# Edits to a minibinder against an EfeO-type cupredoxin-like protein

A surface built largely from polar and charged loops poses a difficult problem, because a binder must displace water from it and replace the lost hydrogen bonds, with little nonpolar area to bury in return. The site studied here, on an EfeO-type cupredoxin-like domain-containing protein from an Acidobacteriota bacterium, was of this kind.

Target sequence: MLIAFAVQSASAQLRVIEVLADKDSRYKIAGENRPEITVKAGEPVLLRLTARKGKSWNRDGSIHGFSLLRAKDRSKVLGWDLLLRPGTQEFQMTAPAEPGEYVVVCTVVCSEDHEGMNMKFVVLPQS

Starting minibinder, 87 residues: QELSEEERERIRRRLRELSLDEIVELMLERQRRNAPGYTKEEVLRQFGVDEREFEELRRGGSRELVEEYILMNPALARILYREAERR

Predicted starting complex, target first:
């Protein structure tokens, strides 16, 4: 028990998920040609989101969105509607309890192509 | 790409044919095509106002602040113009 906690304490005990919301209105994950997030139902995670300003942004200073929708009917997941400012922000989140396919979308008009700014998000059953 | 002066004036003229409520509804309907749970609050945030400020602008008849927020954002301005033309 203590050894497991000691190993996890080198960073937050939460899984860290790093995503770049880039100036070209695309989500990017280092080393991935097609970014995708996979988590377990109810998994606590630390989202480390870096945002770079594109050609357009909201008047309140937000430059990208990070909102989670259910893929089946595109309904919003409560608590997963994030607004990003330039730079890196961290959000402690709990993955949805219901397994299935979701999609991350940008809710800020960051470019004329902002509706193409999305990323697959998969929630696996907790075993 | 920034708006040319001709494009800026064309969009402004079209927006002035609509009430503030109609502008908000155009954007809300458009956003809901992709994200059905999109809210009026989120649209107002794009225009740089909250619900209370919007109500004050509606009652006072002043719309220039909202128009300039839209026109300062070329992507938003072009999107709204296209949606207005689809009516």
């Amino acid at each position: 028990m203590l050894i497991a906690f000691a190993v996890q304490s080198a960073s937050a005990q939460l899984r860290v998920i790093e995503v770049l919301a880039d100036k070209d209105s695309r989500y990017k994950i280092a080393g991935e040609n097609r970014p995708e997030i996979t988590v377990k139902a109810g998994e606590p995670v630390l989202l480390r989101l870096t945002a770079r300003k594109g050609k357009s942004w909201n008047r309140d200073g937000s430059i990208h969105g990070f909102s989670l929708l259910r893929a089946k009917d595109r309904s919003k997941v409560l608590g997963w509607d994030l607004l990003l400012r330039p730079g890196t922000q961290e959000f402690q989140m709990t993955a949805p309890a219901e397994p299935g396919e979701y999609v991350v979308v940008c809710t800020v008009v960051c470019s004329e192509d902002h509706e193409g700014m999305n990323m697959k998000f998969v929630v696996l059953p907790q075993s | 790409q920034e708006l040319s002066e001709e494009e800026r004036e064309r969009i402004r003229r079209r927006l002035r044919e609509l009430s503030l409520d109609e502008i908000v509804e155009l954007m809300l309907e458009r956003q809901r095509r992709n994200a059905p749970g999109y809210t009026k609050e989120e649209v107002l945030r794009q225009f740089g106002v909250d619900e209370r400020e919007f109500e004050e602008l509606r009652r006072g008849g002043s719309r220039e602040l909202v128009e300039e927020y839209i026109l300062m954002n070329p992507a938003l301005a072009r999107i709204l113009y296209r949606e207005a033309e689809r009516r």

All structures and binding effects were computed rather than measured, and may be mistaken.

Target residues are labelled as such throughout, and all others belong to the binder. In the starting model, helix 2 met target Arg74, His114 and Glu115, while helix 3 reached target Asn58, Lys76, Leu83 and Thr107. Helix 5 and the following loop lay by target Ser56, Trp57 and Arg59, and helix 6 faced target Val109, Ser111 and Glu112. Each mutant was made from, and compared with, the best design at that point, called the parent sequence.

1. The p.Ala75Arg mutant ranked far worse than the starting design, which remained the parent sequence. Ala75, in helix 6, had rested against target Ser111 and Glu112. With arginine there, the binder could not be placed reliably on the target. The long side chain may not have fitted, although there were no dependable contacts to confirm this.

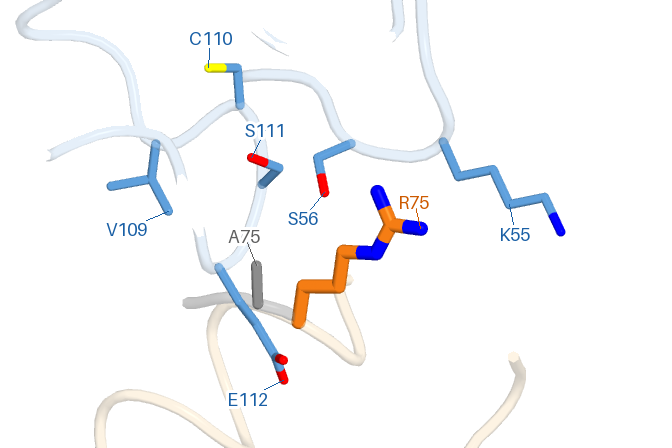
The p.Ala75Arg edit, with the old side chain in gray, the new one in orange and target residues, including Ser111 and Glu112, in blue. These views use one predicted model apiece and draw its polar contacts as dashes; the text goes by what most predictions agree on, which may be fewer bonds.

2. In helix 2, p.Asn34Phe was predicted to be helpful and was carried forward. Asn34 had formed hydrogen bonds to target Arg74 through both its backbone and its side chain, whereas phenylalanine lay against target Glu115. Covering the nonpolar stem of that glutamate with a ring may have been worth more than polar bonds for which water competes.

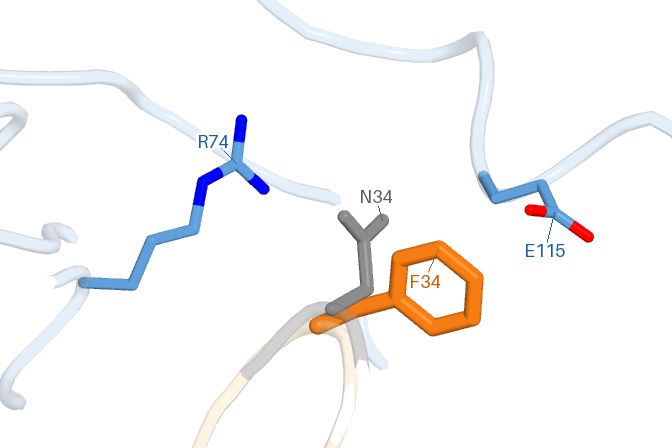
The p.Asn34Phe edit beside target Arg74 and Glu115.

3. With p.Met27His, also in helix 2, the design scored above the parent sequence and replaced it. Methionine and histidine each only grazed target Val109, so the contacts did not explain the gain.

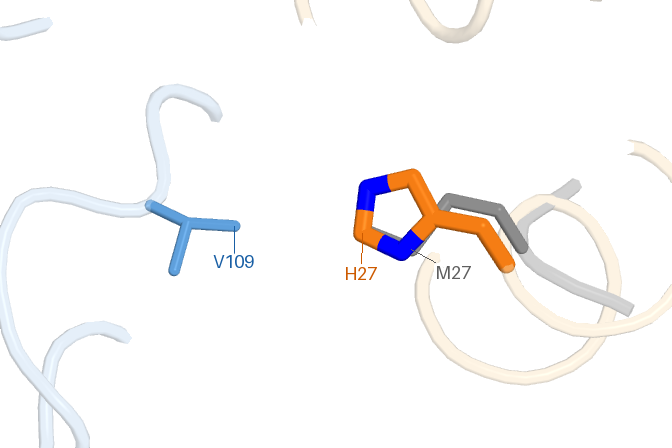
The p.Met27His edit with target Val109.

4. The helix 3 mutant p.Gln46Asn was predicted to bind more weakly and was dropped. Gln46 had hydrogen-bonded to the backbone of target Thr107 and Val109. Asparagine bonded to target Asn58 instead, probably because its amide, one methylene closer to the helix, fell short of the former partners. Elsewhere, Arg30 gained packing against target Glu115, and Phe34 lost contact with target His114.

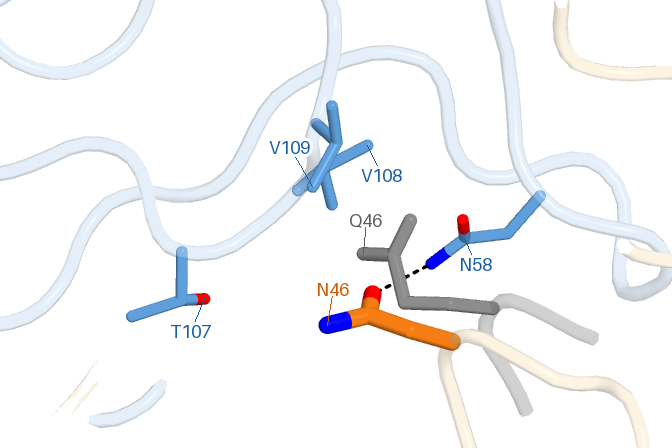
The p.Gln46Asn edit near target Asn58, Thr107 and Val109.

5. The edit p.Ala75Ile was predicted to be harmful and was not kept. Isoleucine retained alanine's contacts with target Ser111 and Glu112 and added target Lys55 and Ser56, while Phe34 picked up target Cys106. However, Leu76 came off target Val109, and Arg78 lost its packing and salt bridge with target Glu112. The branched side chain appeared to gain its contacts at the expense of its helix 6 neighbors.

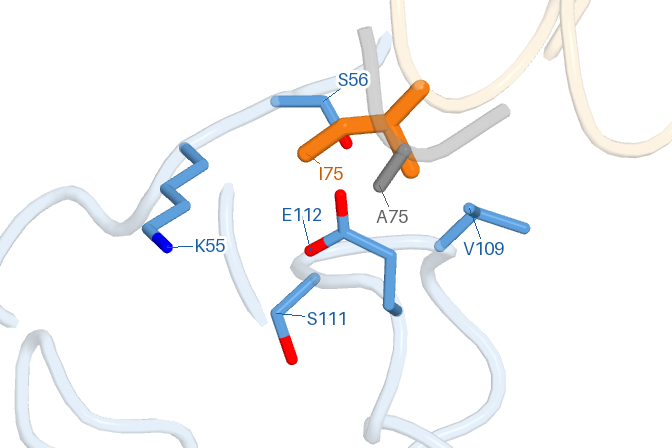
The p.Ala75Ile edit among target Lys55, Ser56, Ser111 and Glu112.

6. In the loop before helix 6, p.Asn73His scored far below the parent sequence. Asn73 had touched target Ser56 and hydrogen-bonded to the backbone of target Val109. Histidine sat against target Ser56 and Trp57 but made no such bond. Tyr69 gained hydrogen bonds to the backbone of target Trp57 and Arg59, which apparently did not make up for the loop's lost anchor.

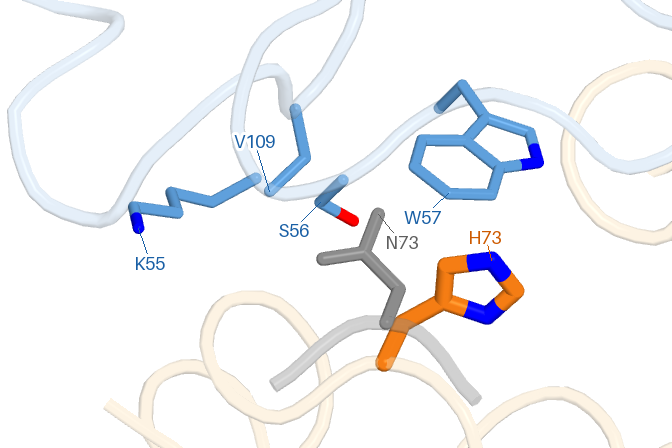
The p.Asn73His edit with target Ser56, Trp57 and Val109.

7. Much weaker binding was predicted for p.Ala75His, and alanine was retained. Histidine met the same partners, target Ser111 and Glu112, so the contacts alone did not account for the drop. Crowding by the ring, or the cost of stripping water from it, may have contributed.

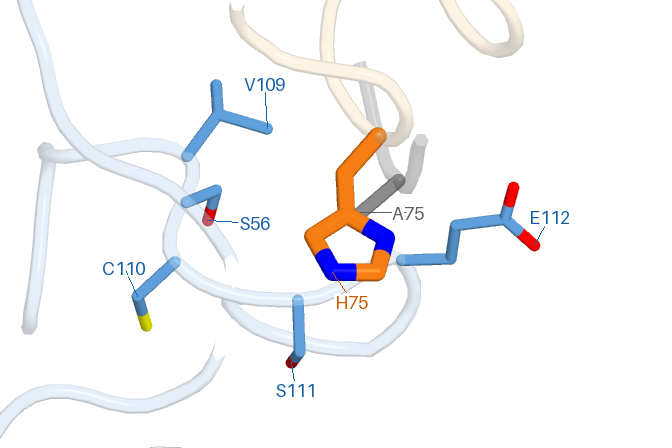
The p.Ala75His edit beside target Ser111 and Glu112.

8. The p.Asn73Phe mutant ranked far worse than the parent sequence. Like histidine, phenylalanine leaned on target Ser56 and Trp57 and gave up the hydrogen bond to the backbone of target Val109. Tyr69 again bonded to the backbone of target Trp57 and Arg59, and Arg78 lost its salt bridge to target Glu112. Together, the two mutants suggested that ring packing could not stand in for a hydrogen bond from position 73.

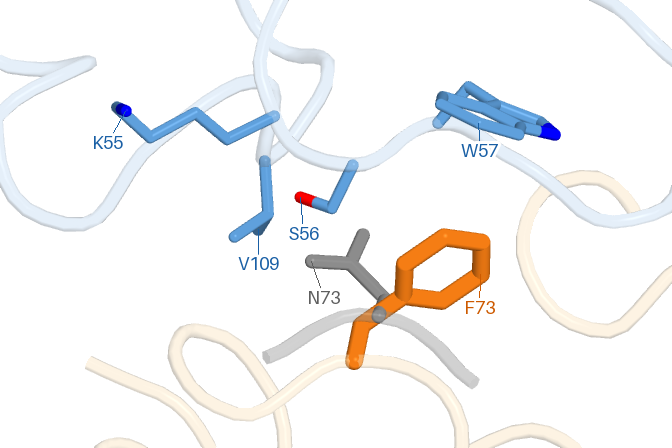
The p.Asn73Phe edit near target Ser56, Trp57 and Val109.

9. The edit p.Ala75Gly was predicted to be very harmful and was discarded. Packing against target Ser111 and Glu112 disappeared with the methyl group, and the glycine backbone hydrogen-bonded to target Ser56. Tyr69 added contact with target Asn58 and a bond to the backbone of target Arg59. Being small was evidently not enough, perhaps because alanine both filled a shallow space and stabilized the helix better than glycine.

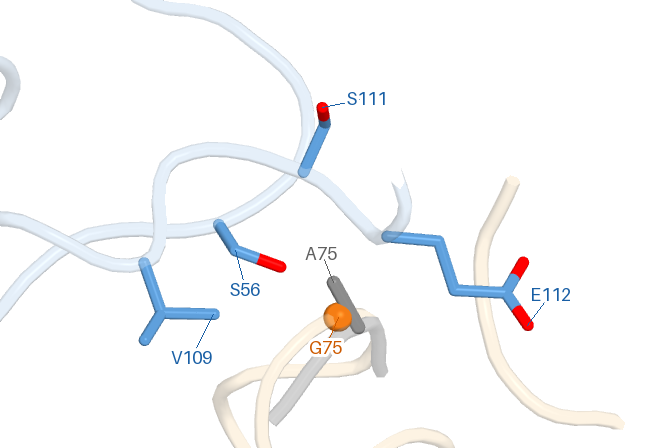
The p.Ala75Gly edit with target Ser56, Ser111 and Glu112.

10. With p.Ala75Leu, the design scored far below the parent sequence. Leucine reached target Ser56 and Val109 as well as alanine's partners. New contacts also joined Gln46 and Leu65 to target Arg59, and Tyr69 to target Trp57. As with isoleucine, though, Leu76 lost target Val109 and Arg78 lost its hold on target Glu112, suggesting that extra bulk unseated helix 6.

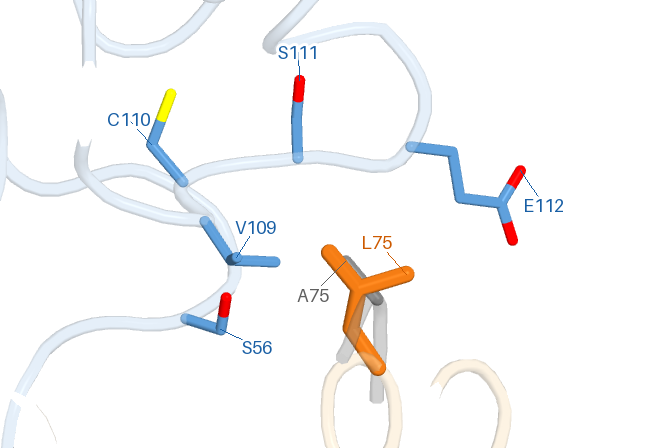
The p.Ala75Leu edit among target Ser56, Val109, Ser111 and Glu112.

11. The charge reversal p.Arg45Asp, in helix 3, ranked worse and was not adopted. Arginine had lain against target Leu83. Aspartate lost that contact and placed a negative charge close to target Asp60, so repulsion and reduced packing were both plausible causes. Asn73 also lost contact with target Ser56.

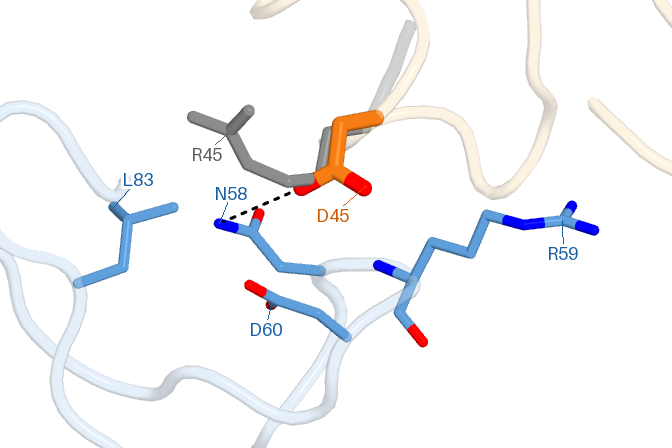
The p.Arg45Asp edit with target Asp60 and Leu83.

12. The p.Asn73Gln mutant was predicted to bind more tightly and became the parent sequence. Glutamine kept the contact with target Ser56, added packing against target Trp57, and hydrogen-bonded to the backbone of that tryptophan in place of target Val109. Unlike the rings, the longer amide seemed able to reach the tryptophan and still anchor the loop. Wider shifts may also have mattered: salt bridges formed from Glu2 to target Lys55 and from Asp50 to target Arg59, and the backbones of Arg45 and target Arg59 became hydrogen-bonded. Meanwhile, Arg30 lost packing against target His114, and Gln31 and Gly48 lost hydrogen bonds to target Thr107 and Arg59, respectively.

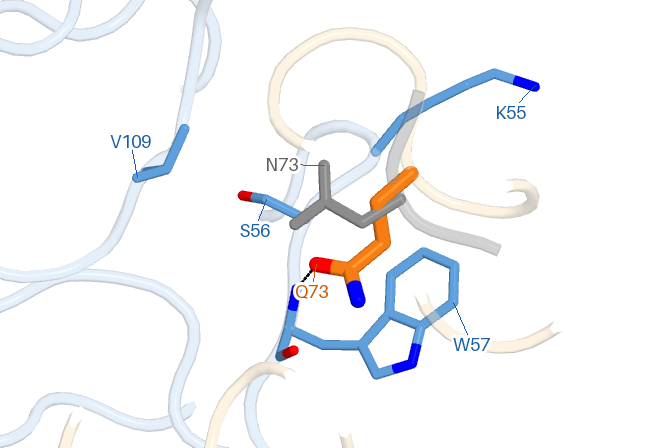
The p.Asn73Gln edit beside target Ser56, Trp57 and Val109.

13. In helix 2, p.His27Tyr ranked far worse, so histidine stayed. Tyrosine pressed against target Val109, which histidine had only brushed. Arg30 gained packing with target His114 and Glu115, as did Arg45 with target Asp60. However, Leu76 lost target Val109, Tyr69 lost packing with target Trp57, and the salt bridge from Glu2 to target Lys55 broke. The larger ring may have competed with Leu76 for the same valine.

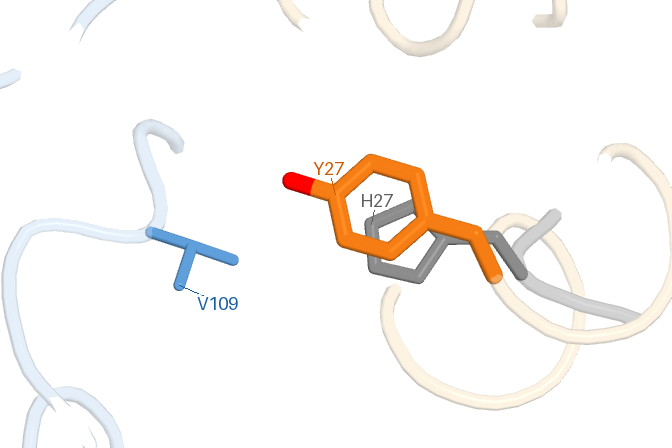
The p.His27Tyr edit with target Val109.

14. The helix 6 edit p.Leu76Met was predicted to be strongly harmful and was dropped. Leucine had packed against target Val109, which methionine scarcely reached. Also lost were the salt bridge from Asp50 to target Arg59 and the packing of Tyr69 and Ile79 against target Trp57 and Glu112, respectively. A flexible, unbranched chain probably matched the valine less well, despite being nonpolar.

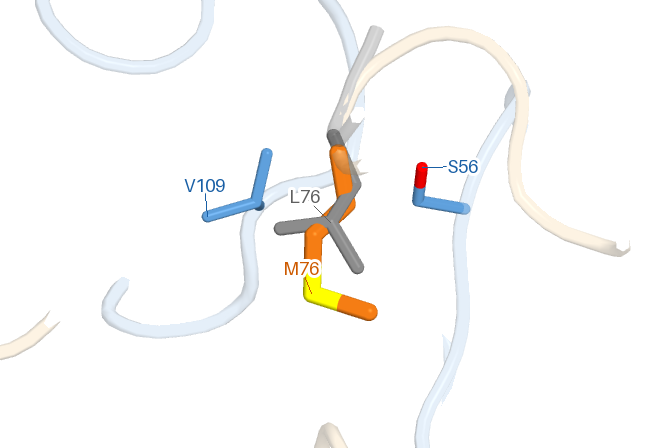
The p.Leu76Met edit near target Ser56 and Val109.

15. The p.Gln46Val mutant scored far below the parent sequence. Gln46 had rested on target Val109 and bonded to its backbone, while its own backbone bonded to target Asn58. Valine made only marginal contact with target Asn58. Despite some new contacts elsewhere, neighboring Arg45 lost its packing with target Asn58 and its backbone bond to target Arg59. Taken with p.Gln46Asn, this implied that both the length and the amide of glutamine mattered.

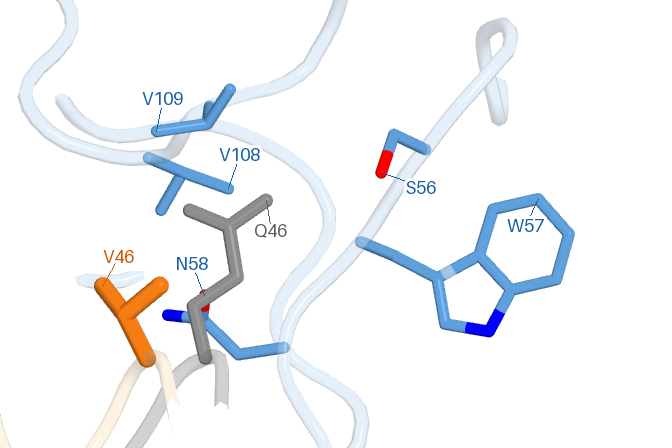
The p.Gln46Val edit with target Asn58, Val108 and Val109.

16. Weaker binding was predicted for p.Arg82Met, in helix 6, and arginine was retained. Arg82 had formed a salt bridge with target Glu112, whereas methionine found no lasting partner on the target. Arg45 gained a salt bridge to target Asp60, while Asp50 lost its own to target Arg59. Removal of a positive charge beside the target glutamate was the simplest explanation.

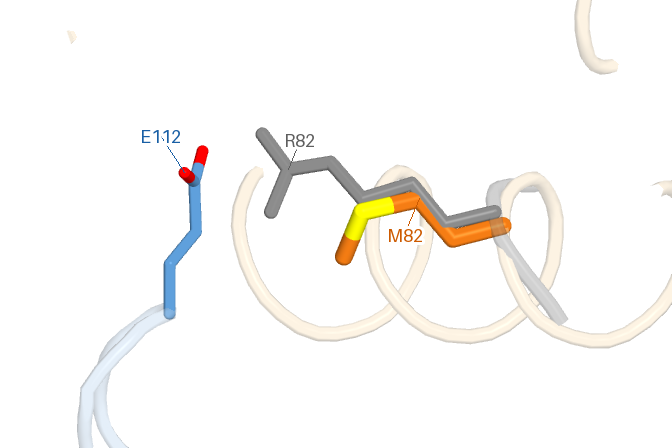
The p.Arg82Met edit beside target Glu112.

17. With p.Phe34Pro, the design ranked far worse than the parent sequence. Phe34 had combined packing against target Glu115 with a hydrogen bond from its backbone to target Arg74. Proline did neither and only skimmed target Leu69 and Arg74. Although Tyr69 gained contact with target Arg59, Asp50 and Glu53 lost their salt bridges to it, as did Glu2 to target Lys55. Proline may have distorted helix 2 and shifted the binder as a whole.

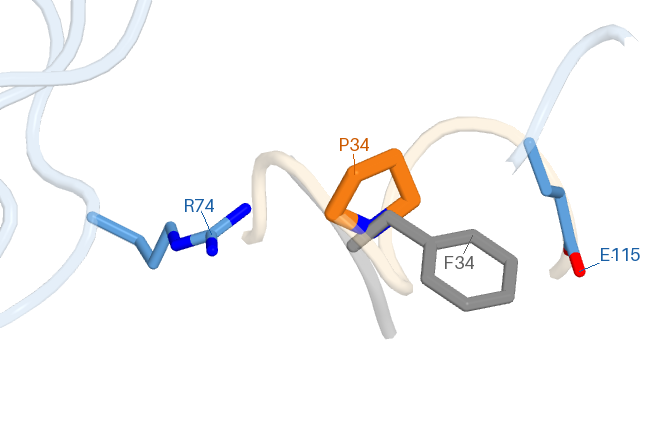
The p.Phe34Pro edit with target Arg74 and Glu115.

18. The p.Leu76Trp mutant was predicted to bind much more weakly and was not kept. Tryptophan, like leucine, contacted target Val109, but the surrounding interface changed. Arg30, Gln31 and Gln46 gained contacts, while Tyr38 lost its hydrogen bond to the backbone of target Thr107, Arg45 came off target Asn58, and Glu2 lost its salt bridge to target Lys55. Accommodating the large indole probably forced a less favorable overall fit.

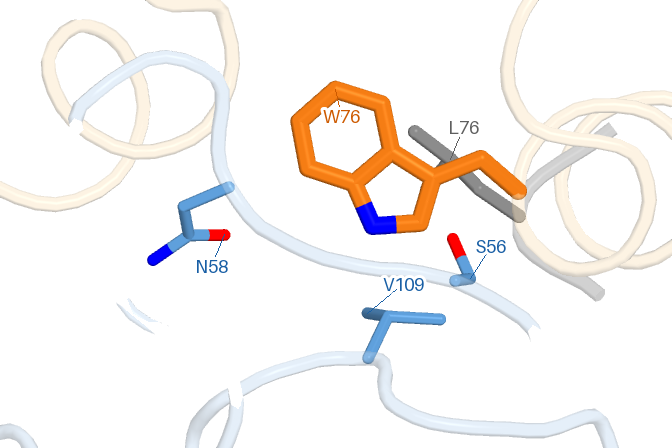
The p.Leu76Trp edit near target Ser56, Asn58 and Val109.

The best design overall was mutant 12, which carried p.Met27His + p.Asn34Phe + p.Asn73Gln. It ranked far better than the starting design, and its interface was predicted with confidence.

Final sequence: QELSEEERERIRRRLRELSLDEIVELHLERQRRFAPGYTKEEVLRQFGVDEREFEELRRGGSRELVEEYILMQPALARILYREAERR

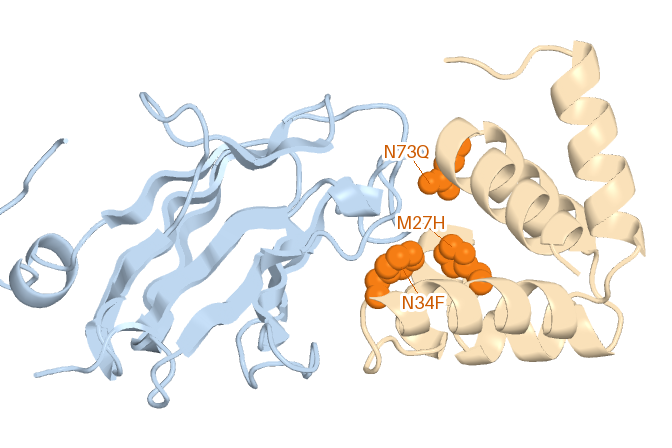
The whole final complex, with the target in pale blue, the binder in pale orange and the side chains that differ from the start as orange spheres.

Against this target, the predictions favored amides long enough to reach the backbone of its loops: Gln46 for target Val109 and Gln73 for target Trp57. In helix 6 they favored a close match in shape, with alanine at position 75 against target Ser111 and Glu112 and leucine at position 76 against target Val109. In helix 2 they preferred phenylalanine at position 34, over target Glu115, and histidine at position 27, for reasons the contacts left open.

Complementary charges surrounded these residues. Arginine was favored at position 82, beside target Glu112, and at position 45, near target Asp60 and Leu83. The final model also paired Arg78 with target Glu112, Arg30 with target Glu115, Glu2 with target Lys55, Glu42 with target Lys76, and Asp50 and Glu53 with target Arg59. Tyr38 lay against target Thr107, and Tyr69 and Met72 against target Trp57. None of these additional positions was edited, so their individual value remained untested.

The predictions disfavored shorter side chains at position 46, rings at 73, glycine or bulky residues at 75, and methionine or tryptophan at 76. They also argued against tyrosine at 27, proline at 34, a negative charge at 45 and loss of the positive charge at 82. Added contacts alone were a poor guide, since several larger side chains touched more of the target while existing contacts gave way, and those mutants ranked worse.